Minibinder mutations against a Microbacterium DUF4188 protein

The target is a DUF4188 domain-containing protein from Microbacterium.

Target sequence: MRSKPERLTHDYDGELVVFLIGMRINRWSRVRDWWPTFTAMPPMIRELMSDPDSGAVGYRLFGLPRTPSVLLYWTSLDKLYEYASNPDAKHRPAWGAFNRRARTANGSVGIWHETFVVERAETLYYAMPPTGLGAATALKPVTKKHASDRMHEGRTAPA

Starting binder sequence: MITDKEVAEMIVDVFNEFSDQKFTVKQDGDEVSILVEDPELFTDEELKKFSKAVLERYDLLQNQ

A model of the two together, with the target as the first chain:
Amino acid sequence: MRSKPERLTHDYDGELVVFLIGMRINRWSRVRDWWPTFTAMPPMIRELMSDPDSGAVGYRLFGLPRTPSVLLYWTSLDKLYEYASNPDAKHRPAWGAFNRRARTANGSVGIWHETFVVERAETLYYAMPPTGLGAATALKPVTKKHASDRMHEGRTAPA
Amino acid sequence: MITDKEVAEMIVDVFNEFSDQKFTVKQDGDEVSILVEDPELFTDEELKKFSKAVLERYDLLQNQ
């Protein structure tokens, strides 16, 4: 007997902020320009994820290998800014140094970041491992009516 | 002297030596990339080993 995968969605209705931050390694050969920034990000993410009061609840890595990038799900814009400005945060200097190193690298390293305050989120996970906003917060089954409406409205468009 | 491809290959060798994740180098014309499926955060121990090896091997490449 086999079980049918469930359609899942996120179960979270509080404040949501999506923060994206990344770098582009324009010149691999300029290791001293990009290595410190590249190696600073995993410990910073680990610090944020290990603190239940940080406001950061999940992350996704993307853009590897040339554009190492992280998407962070935050439950508070104020906590995002508090972390960015907190002199006592263990890896906060790496955050500030991220911008400073790019400016001194003569274009061998690019940097970027974007912050989105999310008014409304809609998610669907089918036959997926825990991922995205659902993994960062919580998952729940899509209701029978809701699942039918979603499939009809867009996710089951032709084929 | 030192090319992006030479450094990317050295980086991949270091990553594959000290991590359970598997990385490869891809070249598409003049663009060099490092590939990994389903990347995970490097541990502090991995980062320590990577940094030691990368910087030592980079210095050797520069002194040739």

All structures are computed, and each effect comes from comparing predicted interfaces rather than from measurement.

Trial 1. L47->D puts an acid in the binder's second helix, where leucine rests against target T39, P42 and P43. Predicted binding is much weaker than for the starting design, which remains the incumbent. The aspartate forms a salt bridge with target R46, apparently a poor exchange for the lost nonpolar packing.

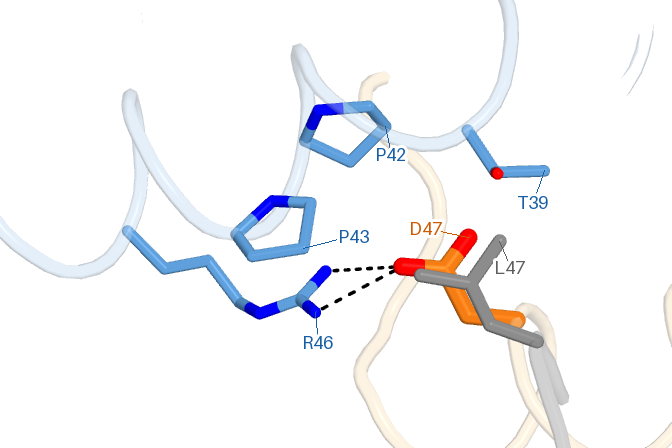
L47->D, with the old side chain gray, the new one orange and target T39, P42, P43 and R46 blue. Here and below, any dashes link polar atoms that lie close in one sampled model; a bond that most other predictions lack is treated as absent in the text.

Trial 2. V32->A trims a residue in the binder's second strand whose backbone hydrogen bonds to target W28 and R66. The mutation is predicted to impair binding and is dropped. Both bonds persist, so the contacts offer no explanation; alanine's lower preference for strands may matter.

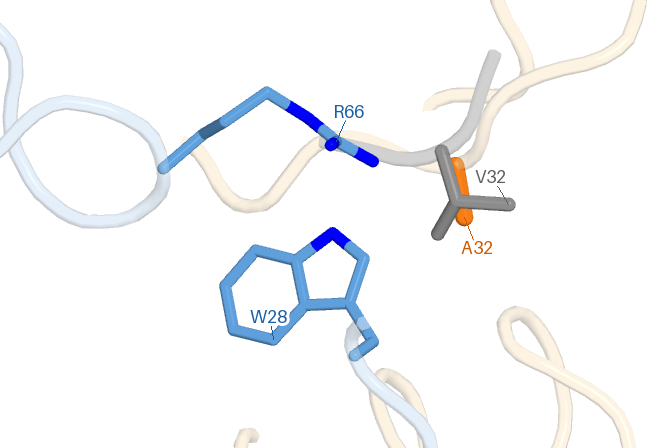
V32->A with target W28 and R66.

Trial 3. F15->H changes a first-helix ring that touches target W35 and F38, while L41->V shortens a loop residue lying against target P42, I45, Y59 and L61. Predicted binding is much weaker, and the incumbent stays. The binder cannot be placed reliably. Either mutation could weaken a hydrophobic patch.

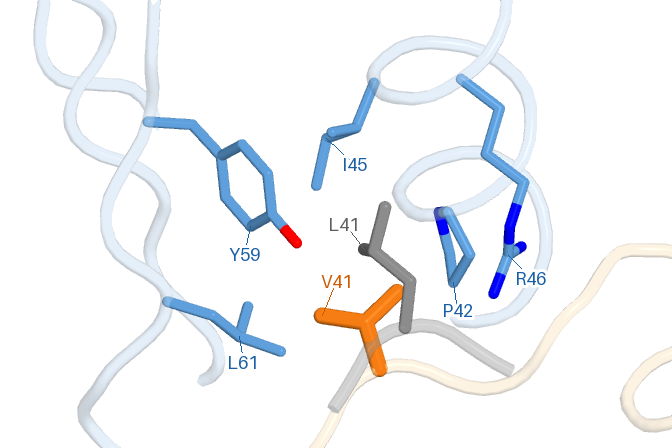
L41->V with target P42, I45, R46, Y59 and L61.

Trial 4. I34->M and L35->Y alter the second strand, where isoleucine contacts target W28 and P65 and leucine only grazes that proline. Predicted binding is stronger, and both mutations enter the incumbent. Methionine keeps the contact with target W28, tyrosine finds no steady partner, and binder V36 now meets target L64. Neither mutation can be credited alone.

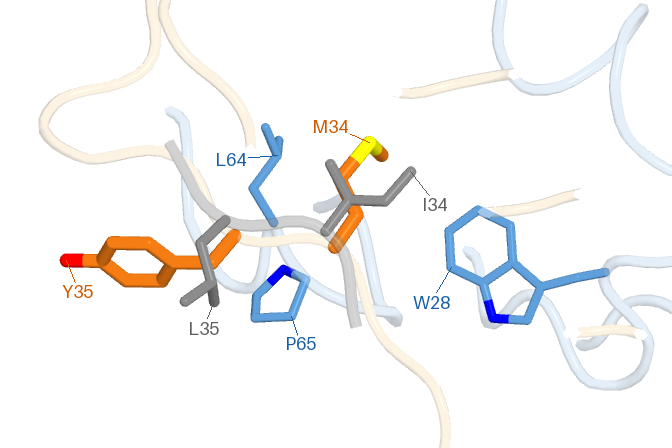
I34->M and L35->Y with target W28, L64 and P65.

Trial 5. E31->K reverses a second-strand charge paired with target R24 and R66, and L47->F enlarges the residue against target T39, P42 and P43. Together they are predicted to impair binding severely and are discarded. The binder shifts, both salt bridges vanish, and phenylalanine retains only target T39 and P42. Repulsion between lysine and the arginines plausibly contributes.

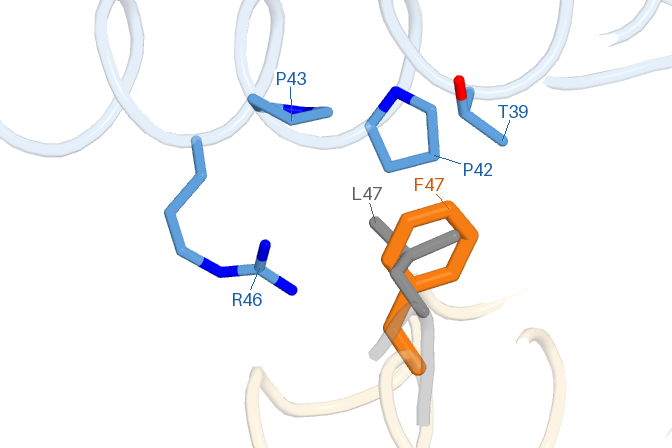
L47->F with target T39, P42, P43 and R46.

Trial 6. M34->L changes a side chain touching target W28, and D44->K replaces the second-helix acid paired with target R46. Predicted binding is weaker, so the incumbent holds. Leucine still reaches target W28, but lysine makes no lasting contact. The lost salt bridge is a likely cost, even though binder L41 now engages that arginine.

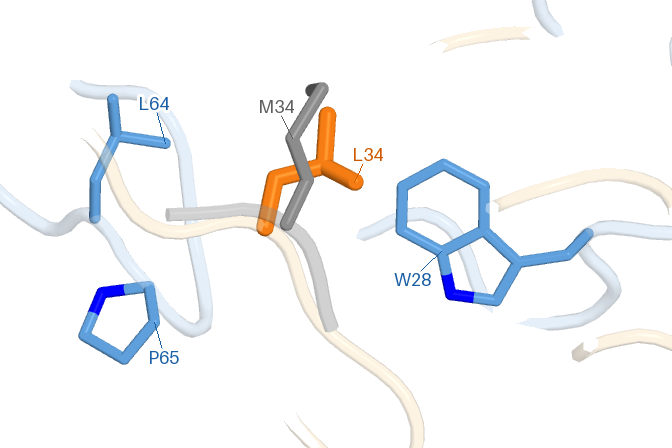
M34->L with target W28, L64 and P65.

Trial 7. F42->Q replaces a loop residue whose ring meets target F38 and whose backbone hydrogen bonds to target R46. Predicted binding is much weaker, and phenylalanine stays. Glutamine preserves the backbone bond but loses the packing, suggesting that this site needs a hydrophobic side chain.

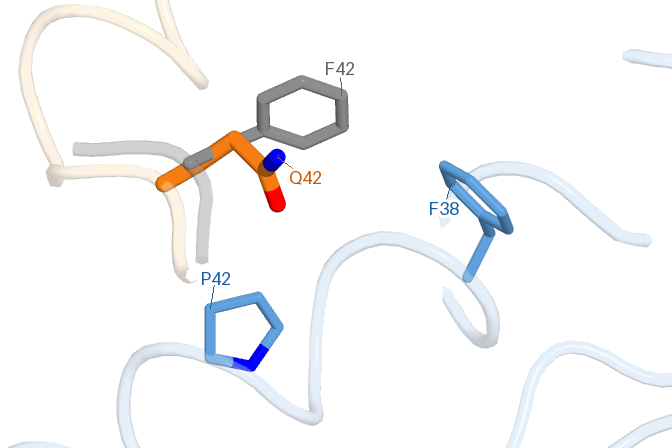
F42->Q with target F38 and P42.

Trial 8. A8->F enlarges a first-helix residue against target W28, and F50->E puts an acid where a second-helix ring touches target W35. The pair is predicted to impair binding greatly and is not kept. No dependable pose emerges. Crowding at one tryptophan or charge against the other could be responsible.

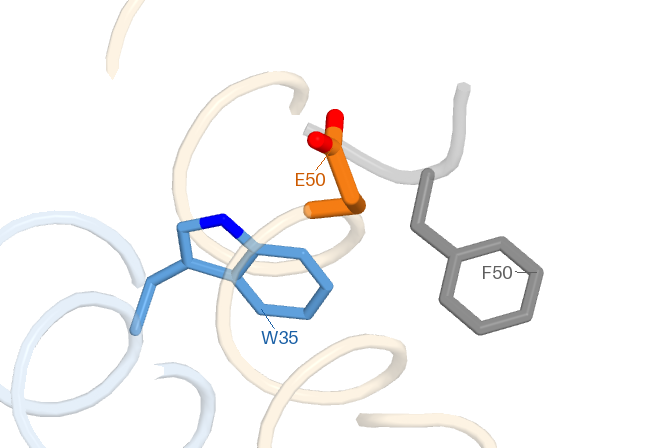
F50->E, laid onto the earlier design's pose, with target W35.

Trial 9. L41->I and F42->W change neighbouring loop residues, the first touching target P42, I45, Y59 and L61, the second target F38 and R46. Predicted binding is much weaker, leaving the incumbent in place. Isoleucine trades target L61 for R46, and tryptophan loses target F38. Shape seems to matter here as well as hydrophobicity.

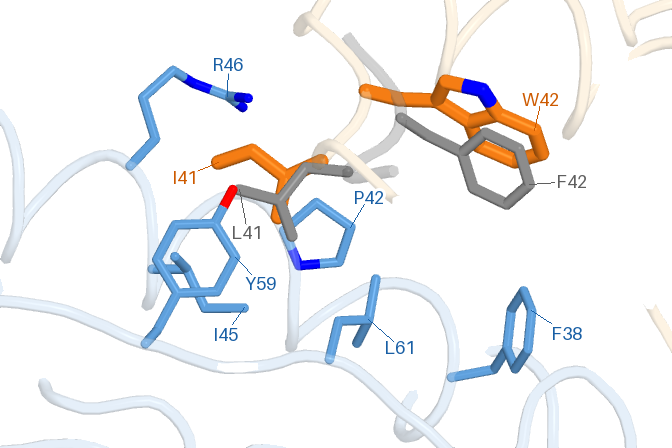
L41->I and F42->W with target F38, P42, I45, R46, Y59 and L61.

Trial 10. F42->W alone enlarges the ring that sits against target F38. It is predicted to impair binding sharply and is rejected. The backbone bond to target R46 survives, but the ring contact goes, and binder F15 loses target W35. The larger ring probably disturbs the surrounding fit.

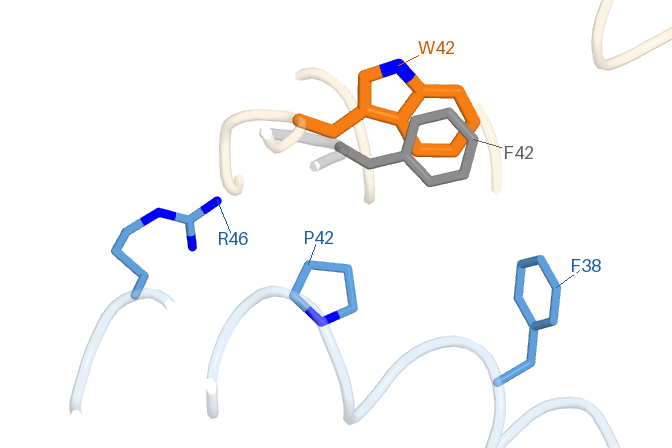
F42->W with target F38, P42 and R46.

Trial 11. S33->G removes a second-strand side chain that contacts target P65. Predicted binding is stronger, making this the incumbent. Glycine only brushes the target, but binder M34 gains packing against target F38 and a backbone-to-backbone hydrogen bond with target P65. Glycine may let the strand settle closer, outweighing a few contacts lost elsewhere.

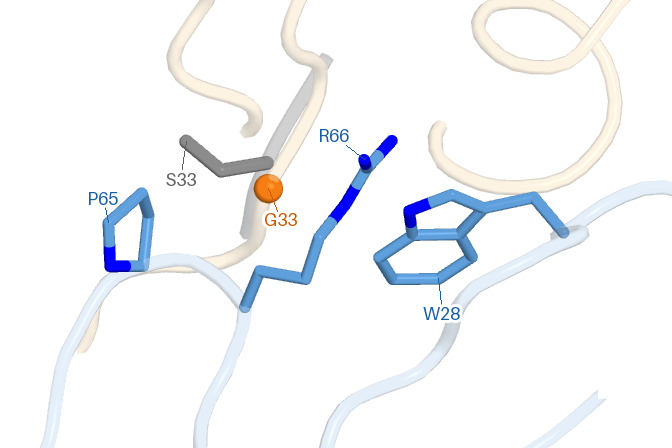
S33->G with target W28, P65 and R66.

Trial 12. L41->Y puts an aromatic ring where leucine nestles among target P42, I45, Y59 and L61. Predicted binding is much weaker, and leucine is retained. The binder's placement becomes uncertain. Tyrosine may be too bulky for a site that appears to suit leucine's shape.

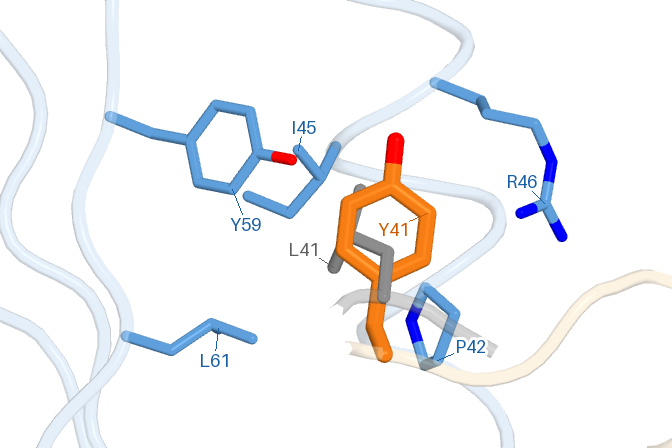
L41->Y with target P42, I45, R46, Y59 and L61.

Trial 13. L55->Y puts an aromatic ring on the second helix, where leucine scarcely reaches target R32. The mutation is predicted to improve binding and joins the incumbent. Tyrosine lies against target R32 and W35, while binder Y58 gives up that arginine. The longer, flat side chain likely covers surface that leucine leaves open.

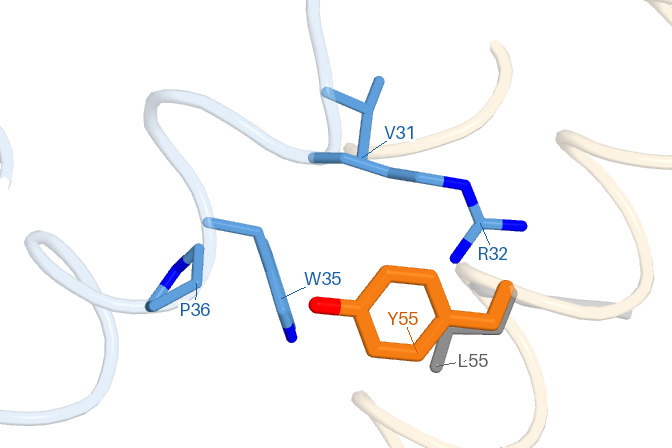
L55->Y with target V31, R32, W35 and P36.

Trial 14. G33->S restores serine where glycine lightly touches target W28, P65 and R66. Predicted binding is weaker, so glycine stays. Serine only grazes target W28, and binder M34 loses both contacts gained in trial 11. This supports the idea that glycine acts through its neighbour.

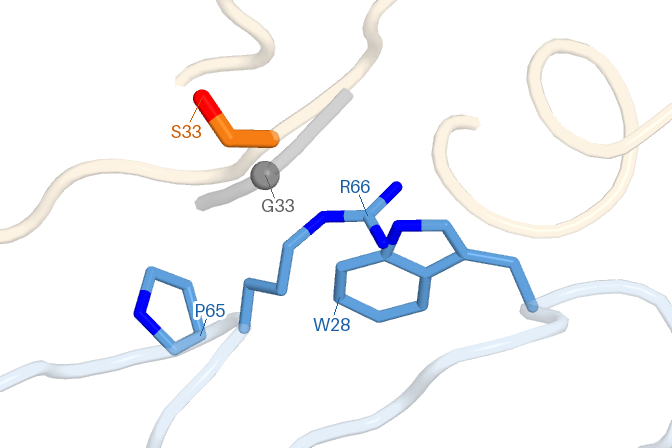
G33->S with target W28, P65 and R66.

Trial 15. F42->L swaps the ring against target F38 for an aliphatic side chain. The change is predicted to impair binding and is set aside. Leucine keeps that contact and the backbone bond to target R46, but binder M34 loses target F38. A smaller hydrophobic residue may support this cluster only partly.

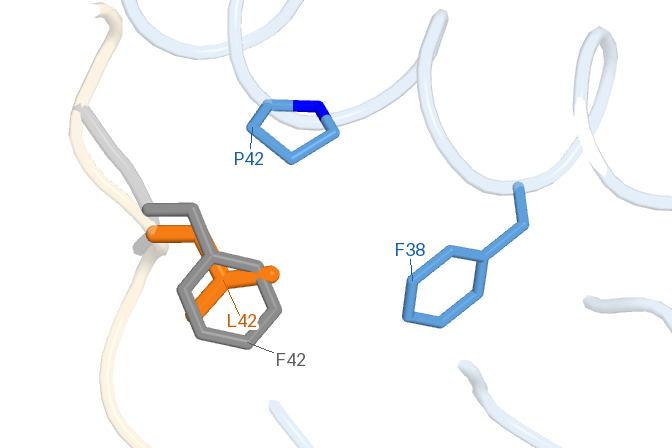
F42->L with target F38 and P42.

Trial 16. M34->N replaces the residue engaging target W28, F38 and P65, and E40->K reverses a loop charge that skims target L61. Predicted binding is much weaker, and neither is kept. Both new residues lack steady target contacts. Losing methionine's packing seems the likelier cause, though the mutations are not separated.

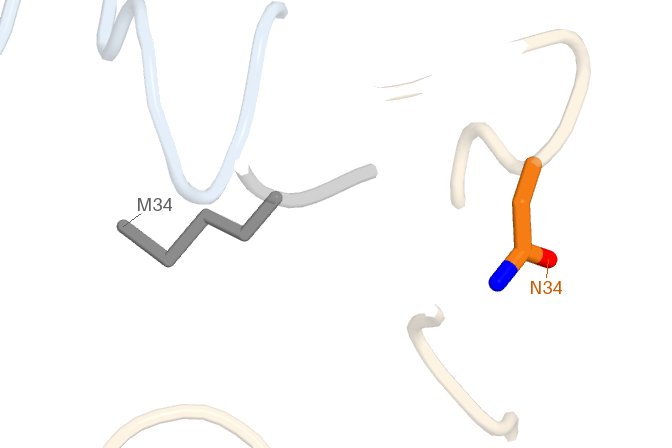
M34->N, with the old binder laid onto the new pose and no target residue near enough to draw.

Trial 17. F15->V shrinks the side chain against target W35 and F38, while T43->Y enlarges a loop residue at the edge of target R46. The combination is predicted to impair binding severely, and the incumbent stands. There is no trustworthy pose to inspect. As in trial 3, losing binder F15 is a possible but unisolated cause.

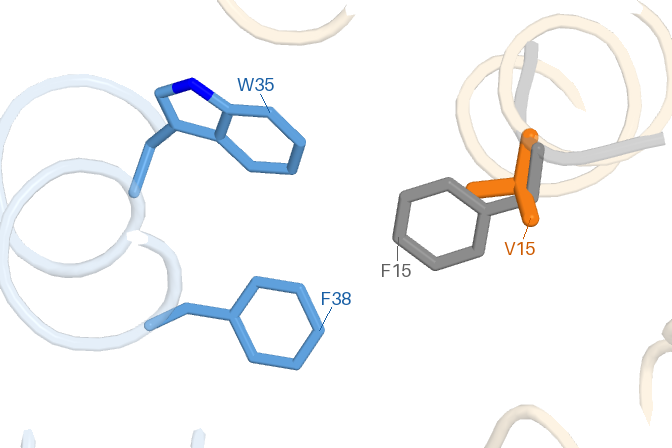
F15->V, laid onto the earlier design's pose, with target W35 and F38.

Trial 18. F42->W again replaces the ring touching target F38, now in a binder carrying G33 and Y55. Predicted binding is weaker, and phenylalanine remains. This time tryptophan keeps both target F38 and the backbone bond to R46, perhaps explaining the smaller penalty than in trial 10. Binder V7 loses target S29, but local contacts do not explain the decline.

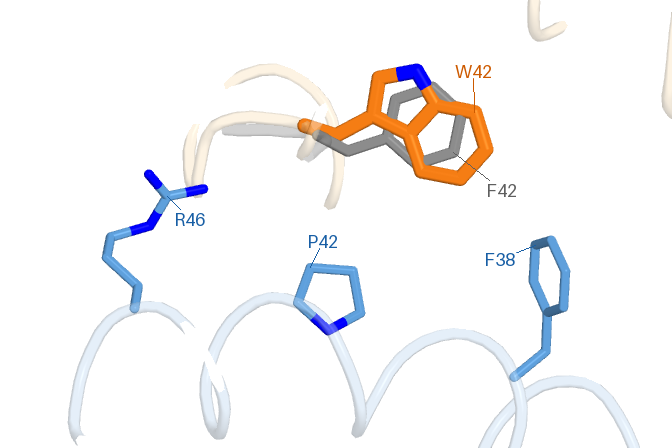
F42->W with target F38, P42 and R46.

Trial 19. F15->Y adds a hydroxyl to the ring against target W35 and F38, and E31->D shortens the acid bridging target R24 and R66. Predicted binding is much weaker, so both are dropped. Tyrosine keeps its partners, aspartate pairs only with target R66, and binder M34 loses target F38 and P65. The shorter reach, the added hydroxyl or both may be responsible.

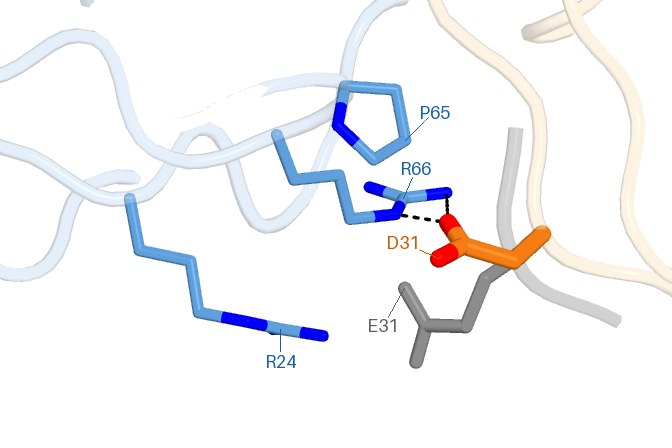
E31->D with target R24, P65 and R66.

The best design overall is the incumbent from trial 13, carrying S33->G, I34->M, L35->Y and L55->Y. Its predicted binding is much stronger than the starting design's, and its interface is modelled with confidence.

Final binder sequence: MITDKEVAEMIVDVFNEFSDQKFTVKQDGDEVGMYVEDPELFTDEELKKFSKAVYERYDLLQNQ

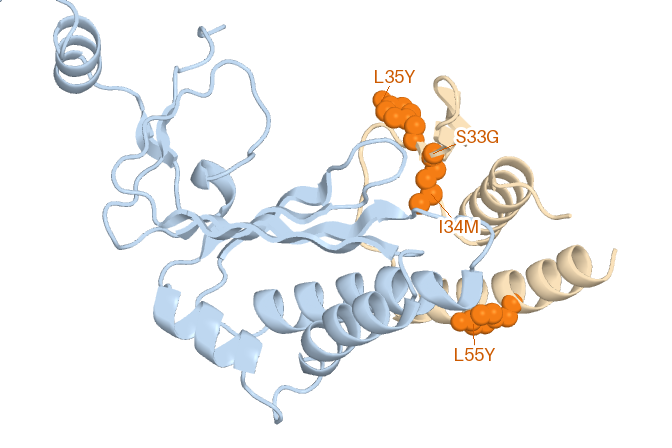
The final complex, with the target pale blue, the binder pale orange and side chains that differ from the start as orange spheres.

The predictions favor a binder that covers target W28, W35 and F38 with closely fitting hydrophobic side chains. Binder A8, I11, F15, M34 and F50 supply much of this cover, and tyrosine at binder position 55 extends it across target R32 and W35. Along the binder strand, valine is preferred to alanine at 32 and glycine to serine at 33. In the binder loop, phenylalanine at 42 outperforms glutamine, leucine and tryptophan, while binder L41 and L47 provide aliphatic packing around target P42.

The favored design also meets target arginines with acids: binder E31 pairs with target R24 and R66, binder D44 with target R46, and the untested binder D59 with target R32. The predictions argue against an acid at binder position 47 and tyrosine at 41. With less certainty, because these mutations come in pairs, they also discourage reversing or shortening the binder's interface acids and replacing its A8, F15, M34 or F50.